# Nanobody variants against a Bacteroidales mRNA interferase

Target, an mRNA interferase from Bacteroidales: MKRFTIYQVSLDPVTGAEMNKTRPCLIVSPDEMNRKLKTVQIVPLTSQFRDLPIRIKIKANPLSGLTNDSYAALDQLKTVDKKRLGNRIGNVSDLEAQIVCDTLLEMYQY

Starting nanobody, numbered sequentially along the chain: EVQLVESGGGVVQPGGSLRLSCAASGFTFSSRVMYWYRQAAGIERELIAAITPDGLGVYVDSVKGRFTISRDNSENTMYLQMNSLRAEDTGLYYCARRGLNLRSRPWSLESSYSWGQGTLVTVSS

The two are predicted to dock like this:
């Protein structure tokens, strides 16, 4: 599992406003953590647009493997067991990864 | 107050070169990722390059090998060296910094950036 790769991920069971079902998710945890731990940190993707600064557009193209432009929901960041990961779908671009990481840093700036 | 001022735009022939500058103030420039966007008439802004605090540049495929982003943290200035310019590079070029305004502004993707006024690049054929 490589950082900035998109996988199908089984998210259920969930509660309340948590994003659910099996859906594309972006791996955001560093490769060192991904190699050494049984878990990965992911953000789910949704094709539903919401004009929020923590929703980062990921383009549908051959690199991403997405059929529709999607949005990485950084507000739905979670840790999942690697067993929840299904098939690899693709990657985000370097620029998309930079915006995701810049946004994550701003979210957690003390 | 965050301020970003672009300069260096102009009219150039295809195959020519321009160097854009972005003077920054009102924040700790040396700690921030900085961005270049461009906007052709009738099209939404396109992110074309970013540079990390320590000088690592990343680019969209359409400009890789032709454009070089750089920064001088001692001068609070970011640059975009544009070589081998093409007609499709024509547009208004903006520098930008991302910042979440969670407490005082409406949340939106657009409002999460600080923008300059832009500098116009025209590549005439």
């Amino acid at each position: 599992m490589k950082r900035f790769t998109i996988y199908q991920v089984s998210l259920d069971p969930v509660t309340g406003a948590e994003m659910n079902k099996t859906r594309p998710c972006l791996i955001v945890s560093p490769d060192e953590m991904n190699r050494k731990l049984k878990t990965v940190q992911i953000v789910p993707l949704t094709s539903q647009f919401r004009d929020l600064p923590i929703r980062i557009k990921i383009k549908a193209n051959p690199l991403s493997g997405l059929t529709n432009d999607s949005y990485a929901a950084l507000d739905q960041l979670k840790t999942v067991d690697k067993k929840r990961l299904g098939n690899r779908i693709g990657n985000v671009s370097d620029l998309e990864a930079q915006i995701v990481c810049d946004t994550l840093l701003e979210m957690y700036q003390y | 107050e965050v301020q970003l001022v672009e300069s260096g735009g102009g009219v150039v022939q295809p195959g020519g070169s321009l160097r854009l500058s972005c003077a920054a103030s009102g924040f700790t420039f040396s700690s921030r990722v900085m961005y270049w966007y461009r906007q052709a008439a009738g099209i939404e802004r396109e992110l074309i390059a970013a540079i990390t605090p320590d000088g690592l540049g990343v680019y969209v495929d359409s400009v890789k090998g032709r454009f070089t982003i750089s920064r001088d943290n001692s001068e609070n200035t970011m640059y975009l060296q544009m070589n081998s310019l093409r007609a499709e590079d024509t547009g208004l070029y903006y520098c930008a910094r991302r910042g979440l305004n969670l407490r005082s502004r409406p949340w939106s993707l657009e409002s999460s950036y600080s923008w300059g006024q832009g500098t116009l690049v025209t590549v005439s054929s």

All structures and outcomes here were predicted by computation, and none was measured in an experiment.

## 1. V33M and G99N

Following V33M and G99N, the nanobody was predicted to bind far more weakly than the starting design, which remained the baseline. In CDR1, V33 had rested against target Q98 and D102, while G99 in CDR3 had grazed target E106. The mutant could not be placed reliably, and either larger side chain may have crowded the target helix.

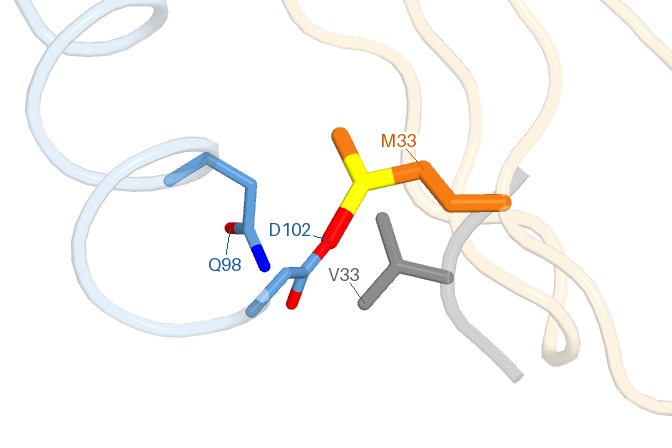
V33M beside target Q98 and D102, with the old side chain in gray, the new one in orange and target residues in blue. Dashes in these pictures mark polar contacts in a single prediction; some don't hold up in repeat predictions, and the text doesn't count them.

## 2. V33T and R98Y

Swapping in V33T and R98Y gave a weaker predicted binder. R98 in CDR3 had hydrogen-bonded to target T103 and the backbone of target P53. The changes removed its charge and made binder position 33 more polar, but no dependable structure emerged to show which mattered.

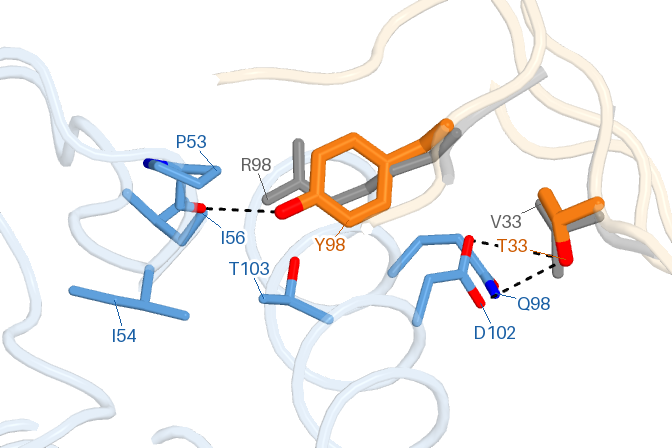
R98Y and V33T with target P53, Q98, D102 and T103.

## 3. A50P

Per the model, A50P probably impaired recognition severely. A50 in CDR2 had only brushed target L95 and Q98, and the mutant's placement was uncertain. Proline restricts the backbone and lacks an amide hydrogen, so it may have distorted the strand supporting the binding face.

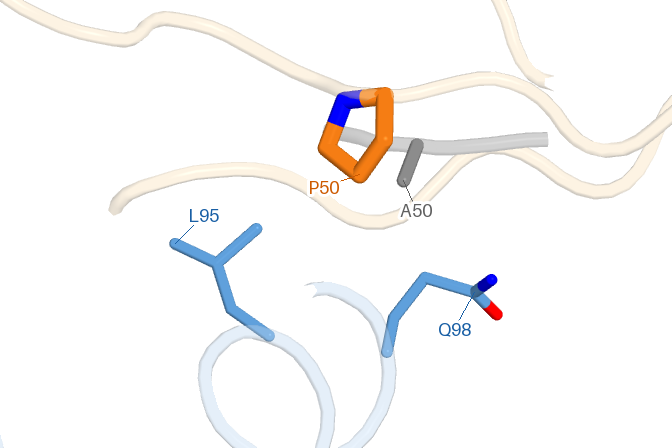
A50P near target L95 and Q98.

## 4. R98H and S108N

Following R98H and S108N, predicted binding was about as strong as before, and neither change was kept. H98 lay against target I99 in place of arginine's hydrogen bonds, and binder position 108 lost its faint contact with target D51 and P53. Binder W107 and L109 let go of target P53 and D51, respectively. A new salt bridge from binder E44 to target K57 may have compensated.

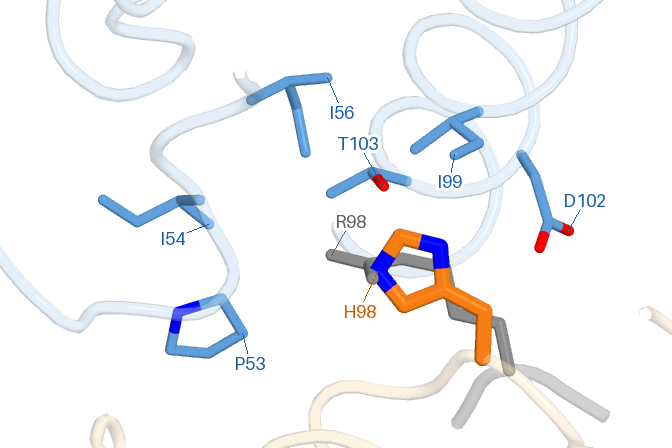
R98H with target P53, I99, D102 and T103.

## 5. L109A

With L109A swapped in, the nanobody ended up a stronger predicted binder and became the baseline. This CDR3 position hydrogen-bonded to target D51 through its backbone both before and after, suggesting that leucine's bulk was unnecessary. Elsewhere, binder R98 settled against target I99, and binder V60 left target L95.

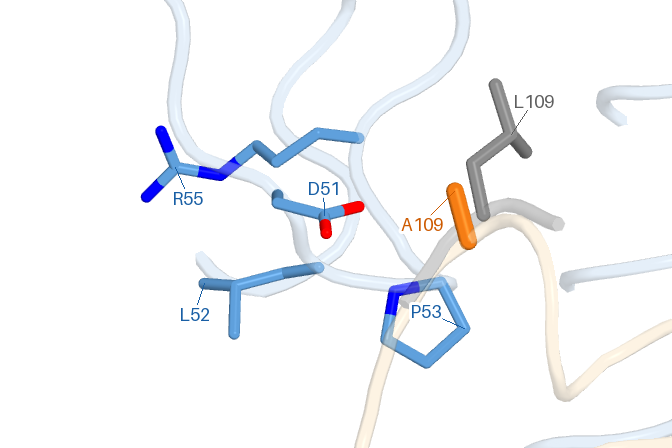
L109A beside target D51, L52, P53 and R55.

## 6. L100Y and A109F

Per the model, L100Y with A109F probably did great harm to recognition. Binder L100 had nestled among target P53, I54, E106 and M107, and the backbone of binder A109 had bonded to target D51. An aromatic ring may have been too large at either site, though the mutant yielded no trustworthy complex.

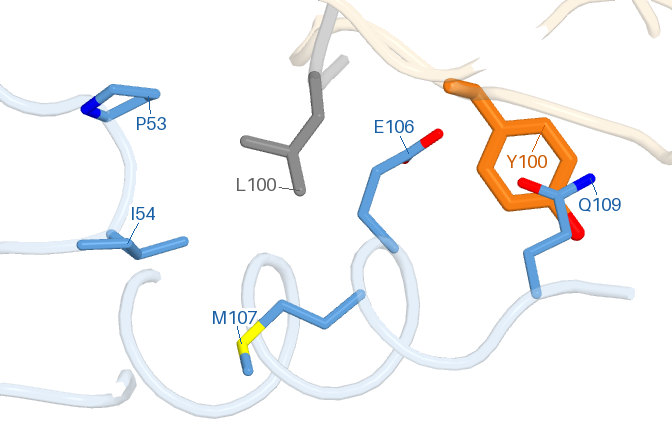
L100Y, laid onto the earlier design's pose, with target P53, I54, E106 and M107.

## 7. Y59N

Following Y59N, the nanobody was expected to bind more weakly. Both tyrosine and asparagine at this CDR2 position only skimmed target L95, while binder V60 gained contact with that residue and binder L100 with target T103. These contacts did not explain the decline.

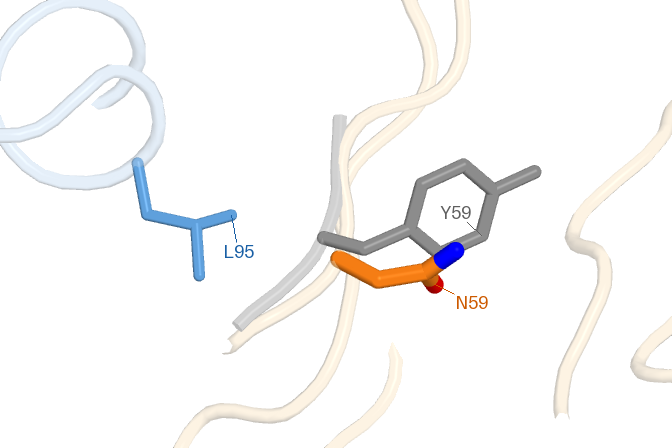
Y59N near target L95.

## 8. V58L and R98Y

Swapping in V58L and R98Y left a weaker binder in the prediction. L58 in CDR2 retained valine's contacts with target D94 and L95 and also reached target Q98. Y98 still bonded to the target's P53 backbone and lay along its D102, T103 and E106, but the hydrogen bond to T103 was gone. Binder V33 and Y35 lost their packing against target D102, perhaps displaced by the ring.

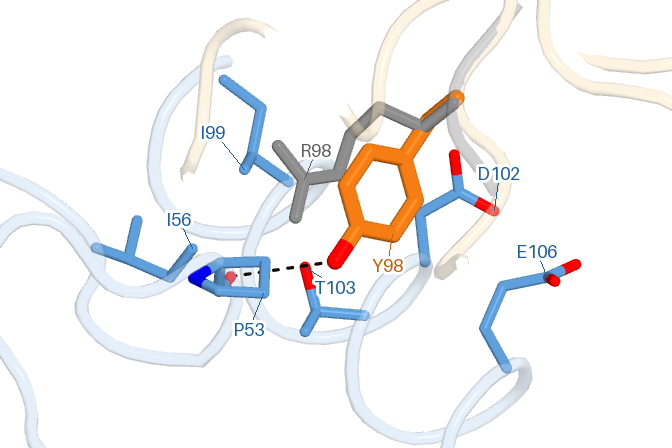
R98Y with target P53, D102, T103 and E106.

## 9. Y35N and A109L

According to the model, Y35N with A109L probably impaired recognition greatly, and the binding arrangement was left unresolved. Y35 in CDR1 had covered target I99 and D102 and hydrogen-bonded to the latter, a reach asparagine was unlikely to match. A109L also undid the favorable change in mutant 5, so both may have contributed.

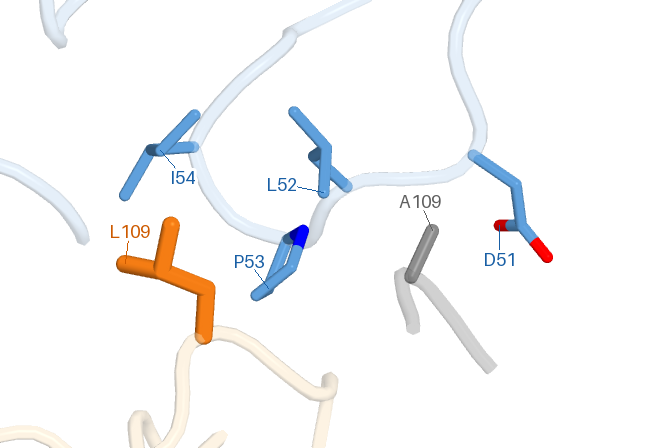
A109L, laid onto the earlier design's pose, with target D51, L52, P53 and I54.

## 10. Y35I and A50L

Following Y35I and A50L, computed binding was weaker, with no reliable placement on the target. Isoleucine could not supply tyrosine's hydrogen bond to target D102, and leucine added bulk where alanine had lightly met target L95 and Q98. Either could have caused the loss.

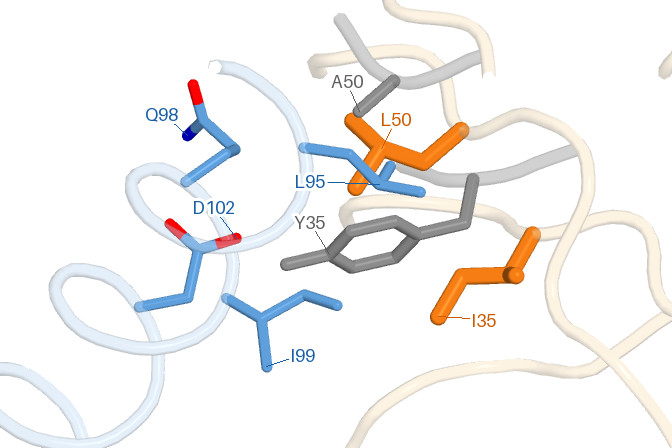
A50L and Y35I with target L95, Q98, I99 and D102.

## 11. V33T

With V33T alone swapped in, the nanobody was predicted to bind much like the baseline, which stayed in place. Threonine, close to valine in size, gave up packing against target Q98 but stayed on target D102 and hydrogen-bonded to it. Binder Y35 stopped packing against that aspartate, while the backbone of binder L100 gained a bond to target E106. This tolerance pointed to R98Y as the likelier problem in mutant 2.

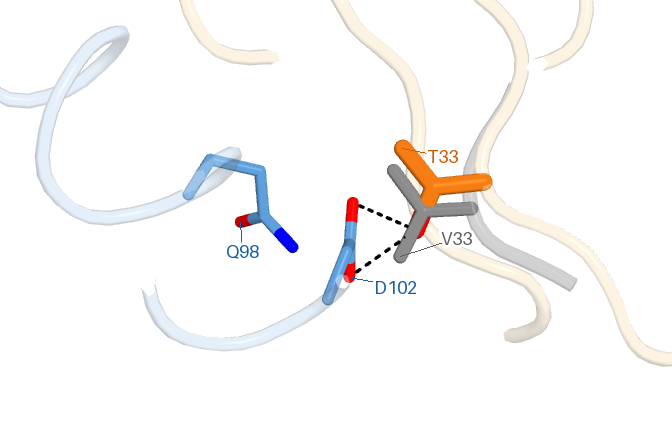
V33T beside target Q98 and D102.

## 12. Y35T and L100F

Per the model, Y35T with L100F probably impaired recognition. Threonine may have been too short to replace tyrosine against target I99 and D102, or phenylalanine may have fitted poorly in leucine's place near target P53 and M107. The modelled complex was too uncertain to decide.

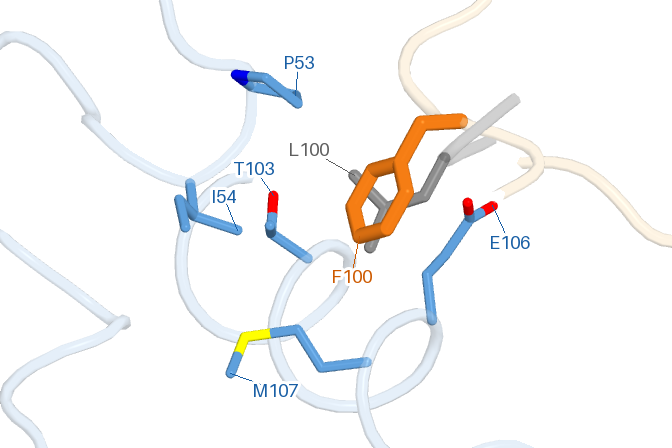
L100F with target P53, I54, T103, E106 and M107.

## 13. A50Y and V58N

Following A50Y and V58N, predicted binding was far weaker, and no clear docking emerged. A large ring replaced alanine near target L95 and Q98, while a polar amide replaced the valine lying against target D94 and L95. Crowding and loss of hydrophobic contact were both plausible causes.

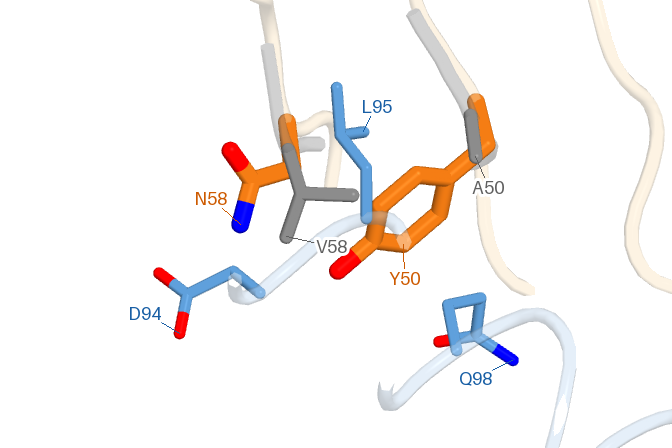
A50Y and V58N with target D94, L95 and Q98.

## 14. R32K and L56R

Swapping in R32K and L56R produced a stronger predicted binder, and both changes joined the baseline. K32 in CDR1 preserved the salt bridge to target E106. In CDR2, L56 had made no lasting target contact, whereas the longer, polar R56 hydrogen-bonded to target Q98. That bond may have helped, although the changes were not tested apart. Binder L100 also gained packing against target T103, while binder Y35 lost it against target D102.

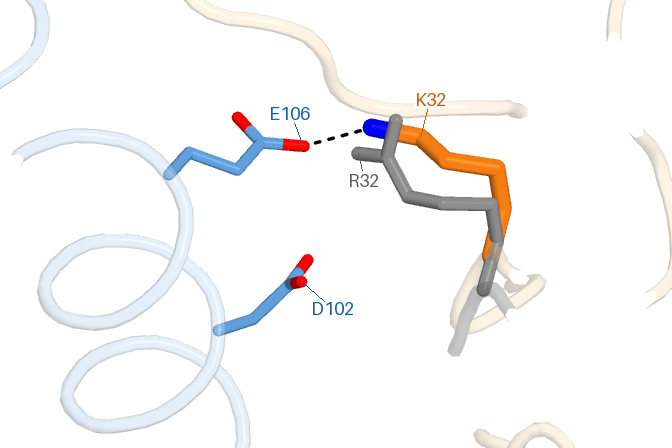
R32K with target D102 and E106.

## 15. G99S and E110R

Per the model, G99S with E110R probably enhanced recognition, and both CDR3 changes were carried forward. S99 hydrogen-bonded to target E106, which glycine had scarcely reached. Binder position 110 remained at the fringe of target D51, where a positive charge may have been more welcome than a negative one. Binder A109 gained packing against that aspartate, and binder L100 left target T103. Neither change could be credited alone.

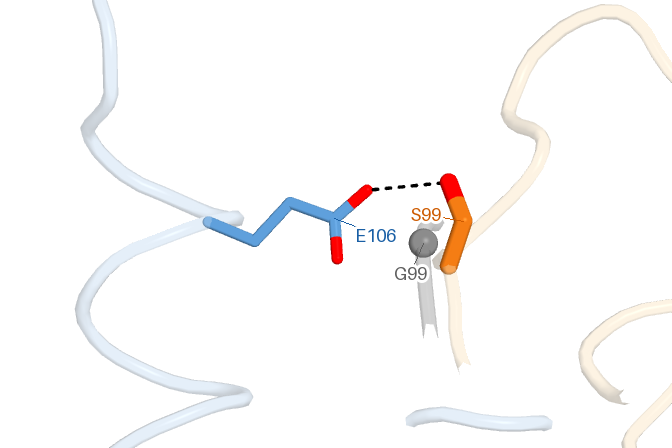
G99S beside target E106.

## 16. R56F

Following R56F, the nanobody was predicted to bind far more weakly. Phenylalanine lost the hydrogen bond to target Q98 and found no stable contact of its own. CDR3 also rearranged: R98 traded its bond to the target's P53 backbone for a salt bridge with target D102, and binder S99 and L100 lost their bonds to target E106. Binder R56 may therefore have helped align the wider interface.

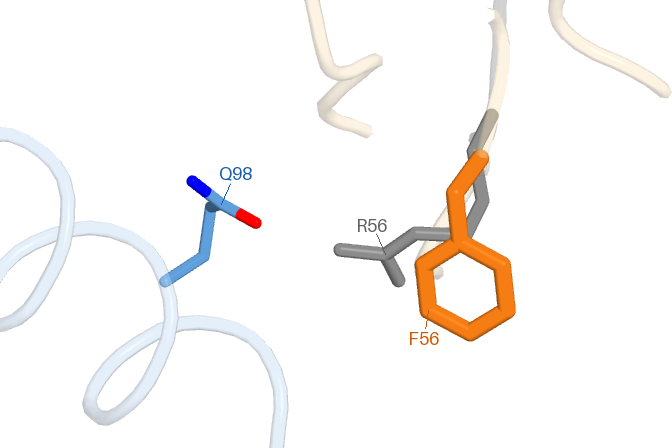
R56F near target Q98.

## 17. R98S

Swapping in R98S left a much weaker predicted binder. Serine hydrogen-bonded to target D102 but appeared too short to bridge target P53 and T103 as arginine had. The salt bridge from binder K64 to target D94 disappeared, as did the contacts of binder S99 with target E106 and binder L100 with target P53. New contacts from binder E44 and L102 apparently did not compensate.

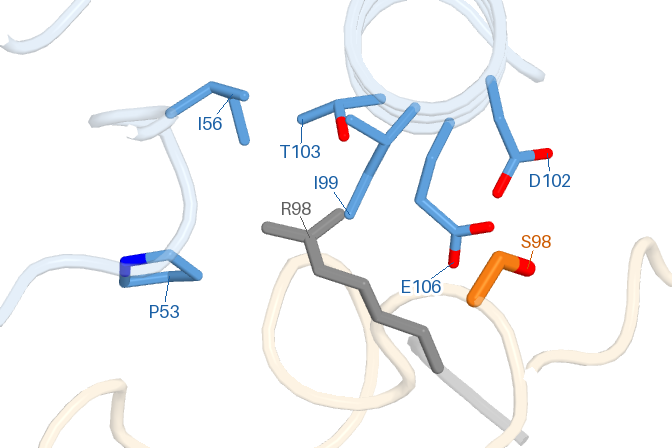
R98S with target P53, D102, T103 and E106.

## 18. R98L and S99G

In the model, R98L with S99G probably impaired recognition. L98 lay along target I99, D102, T103 and E106 without arginine's hydrogen bonds. Target E106 also lost its bonds to binder position 99 and the backbone of binder L100. Nonpolar contact seemed a poor substitute for this polar network, though each change's share was unknown.

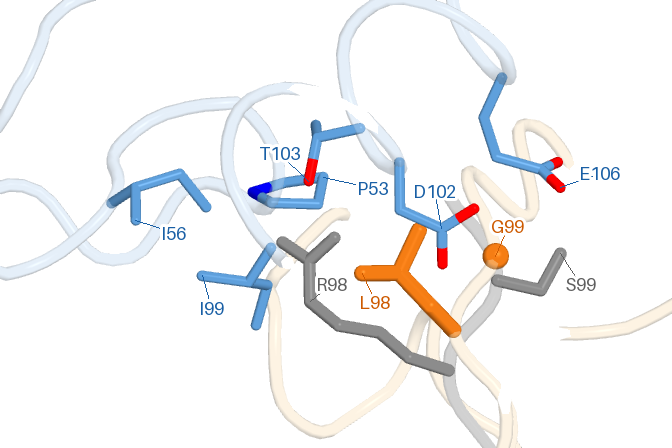
R98L and S99G with target P53, I99, D102, T103 and E106.

## 19. Y35F and V58E

Following Y35F and V58E, modelled binding was far weaker. F35 stayed against target I99 but lacked the hydroxyl that had bonded to target D102. E58 hydrogen-bonded to target S93 and the backbone of target L95, yet lost valine's contact with target D94, possibly through charge repulsion. Binder V33 and A50 gained contact with target L95, while L47 in the nanobody framework came away from target L95 and I99.

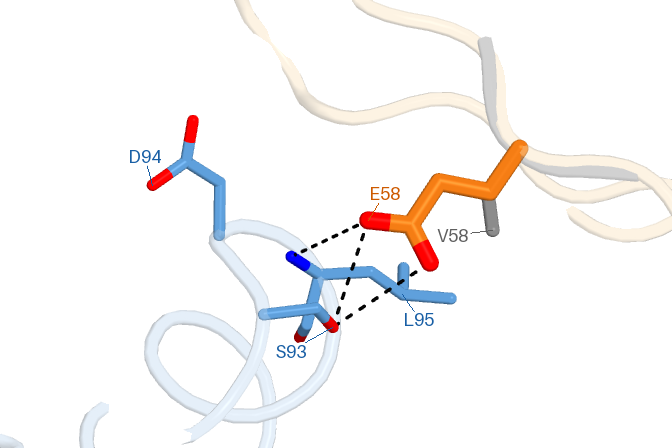
V58E, with the old binder laid onto the new pose, beside target S93, D94 and L95.

## The best design and what the predictions favored

Mutant 15 was the best overall. It carried R32K, L56R, G99S, L109A and E110R, had a confidently modelled interface, and was predicted to bind far more strongly than the starting design.

Final nanobody: EVQLVESGGGVVQPGGSLRLSCAASGFTFSSKVMYWYRQAAGIERELIAAITPDGRGVYVDSVKGRFTISRDNSENTMYLQMNSLRAEDTGLYYCARRSLNLRSRPWSARSSYSWGQGTLVTVSS

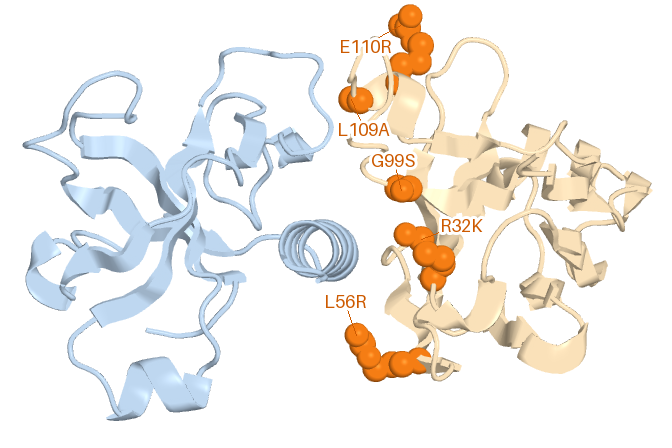
The whole final complex, with the target in pale blue, the binder in pale orange and side chains that differ from the start as orange spheres.

Along the target's acidic helix, the predictions favored positive charges and hydrogen-bond donors. Binder K32 and K64 formed salt bridges with target E106 and D94, while binder Y35, R56 and S99 bonded to target D102, Q98 and E106, respectively. Binder R98 linked target T103 to the backbone of target P53, and only histidine, tested alongside S108N, replaced it without a predicted loss.

The favored designs also covered the target's hydrophobic residues: binder Y35, L47 and V58 lay over the patch at target L95 and I99, and binder L100 and W107 over target L52, P53 and M107. On the binder, valine or threonine suited position 33, and alanine suited positions 50 and 109.

The predictions argued most directly against proline at binder position 50, phenylalanine at 56, asparagine at 59 and serine at 98. Less certainly, because the evidence came from paired changes, they also disfavored replacing binder Y35, adding bulk at 50, making 58 polar or acidic, and placing aromatic rings at 100 or 109.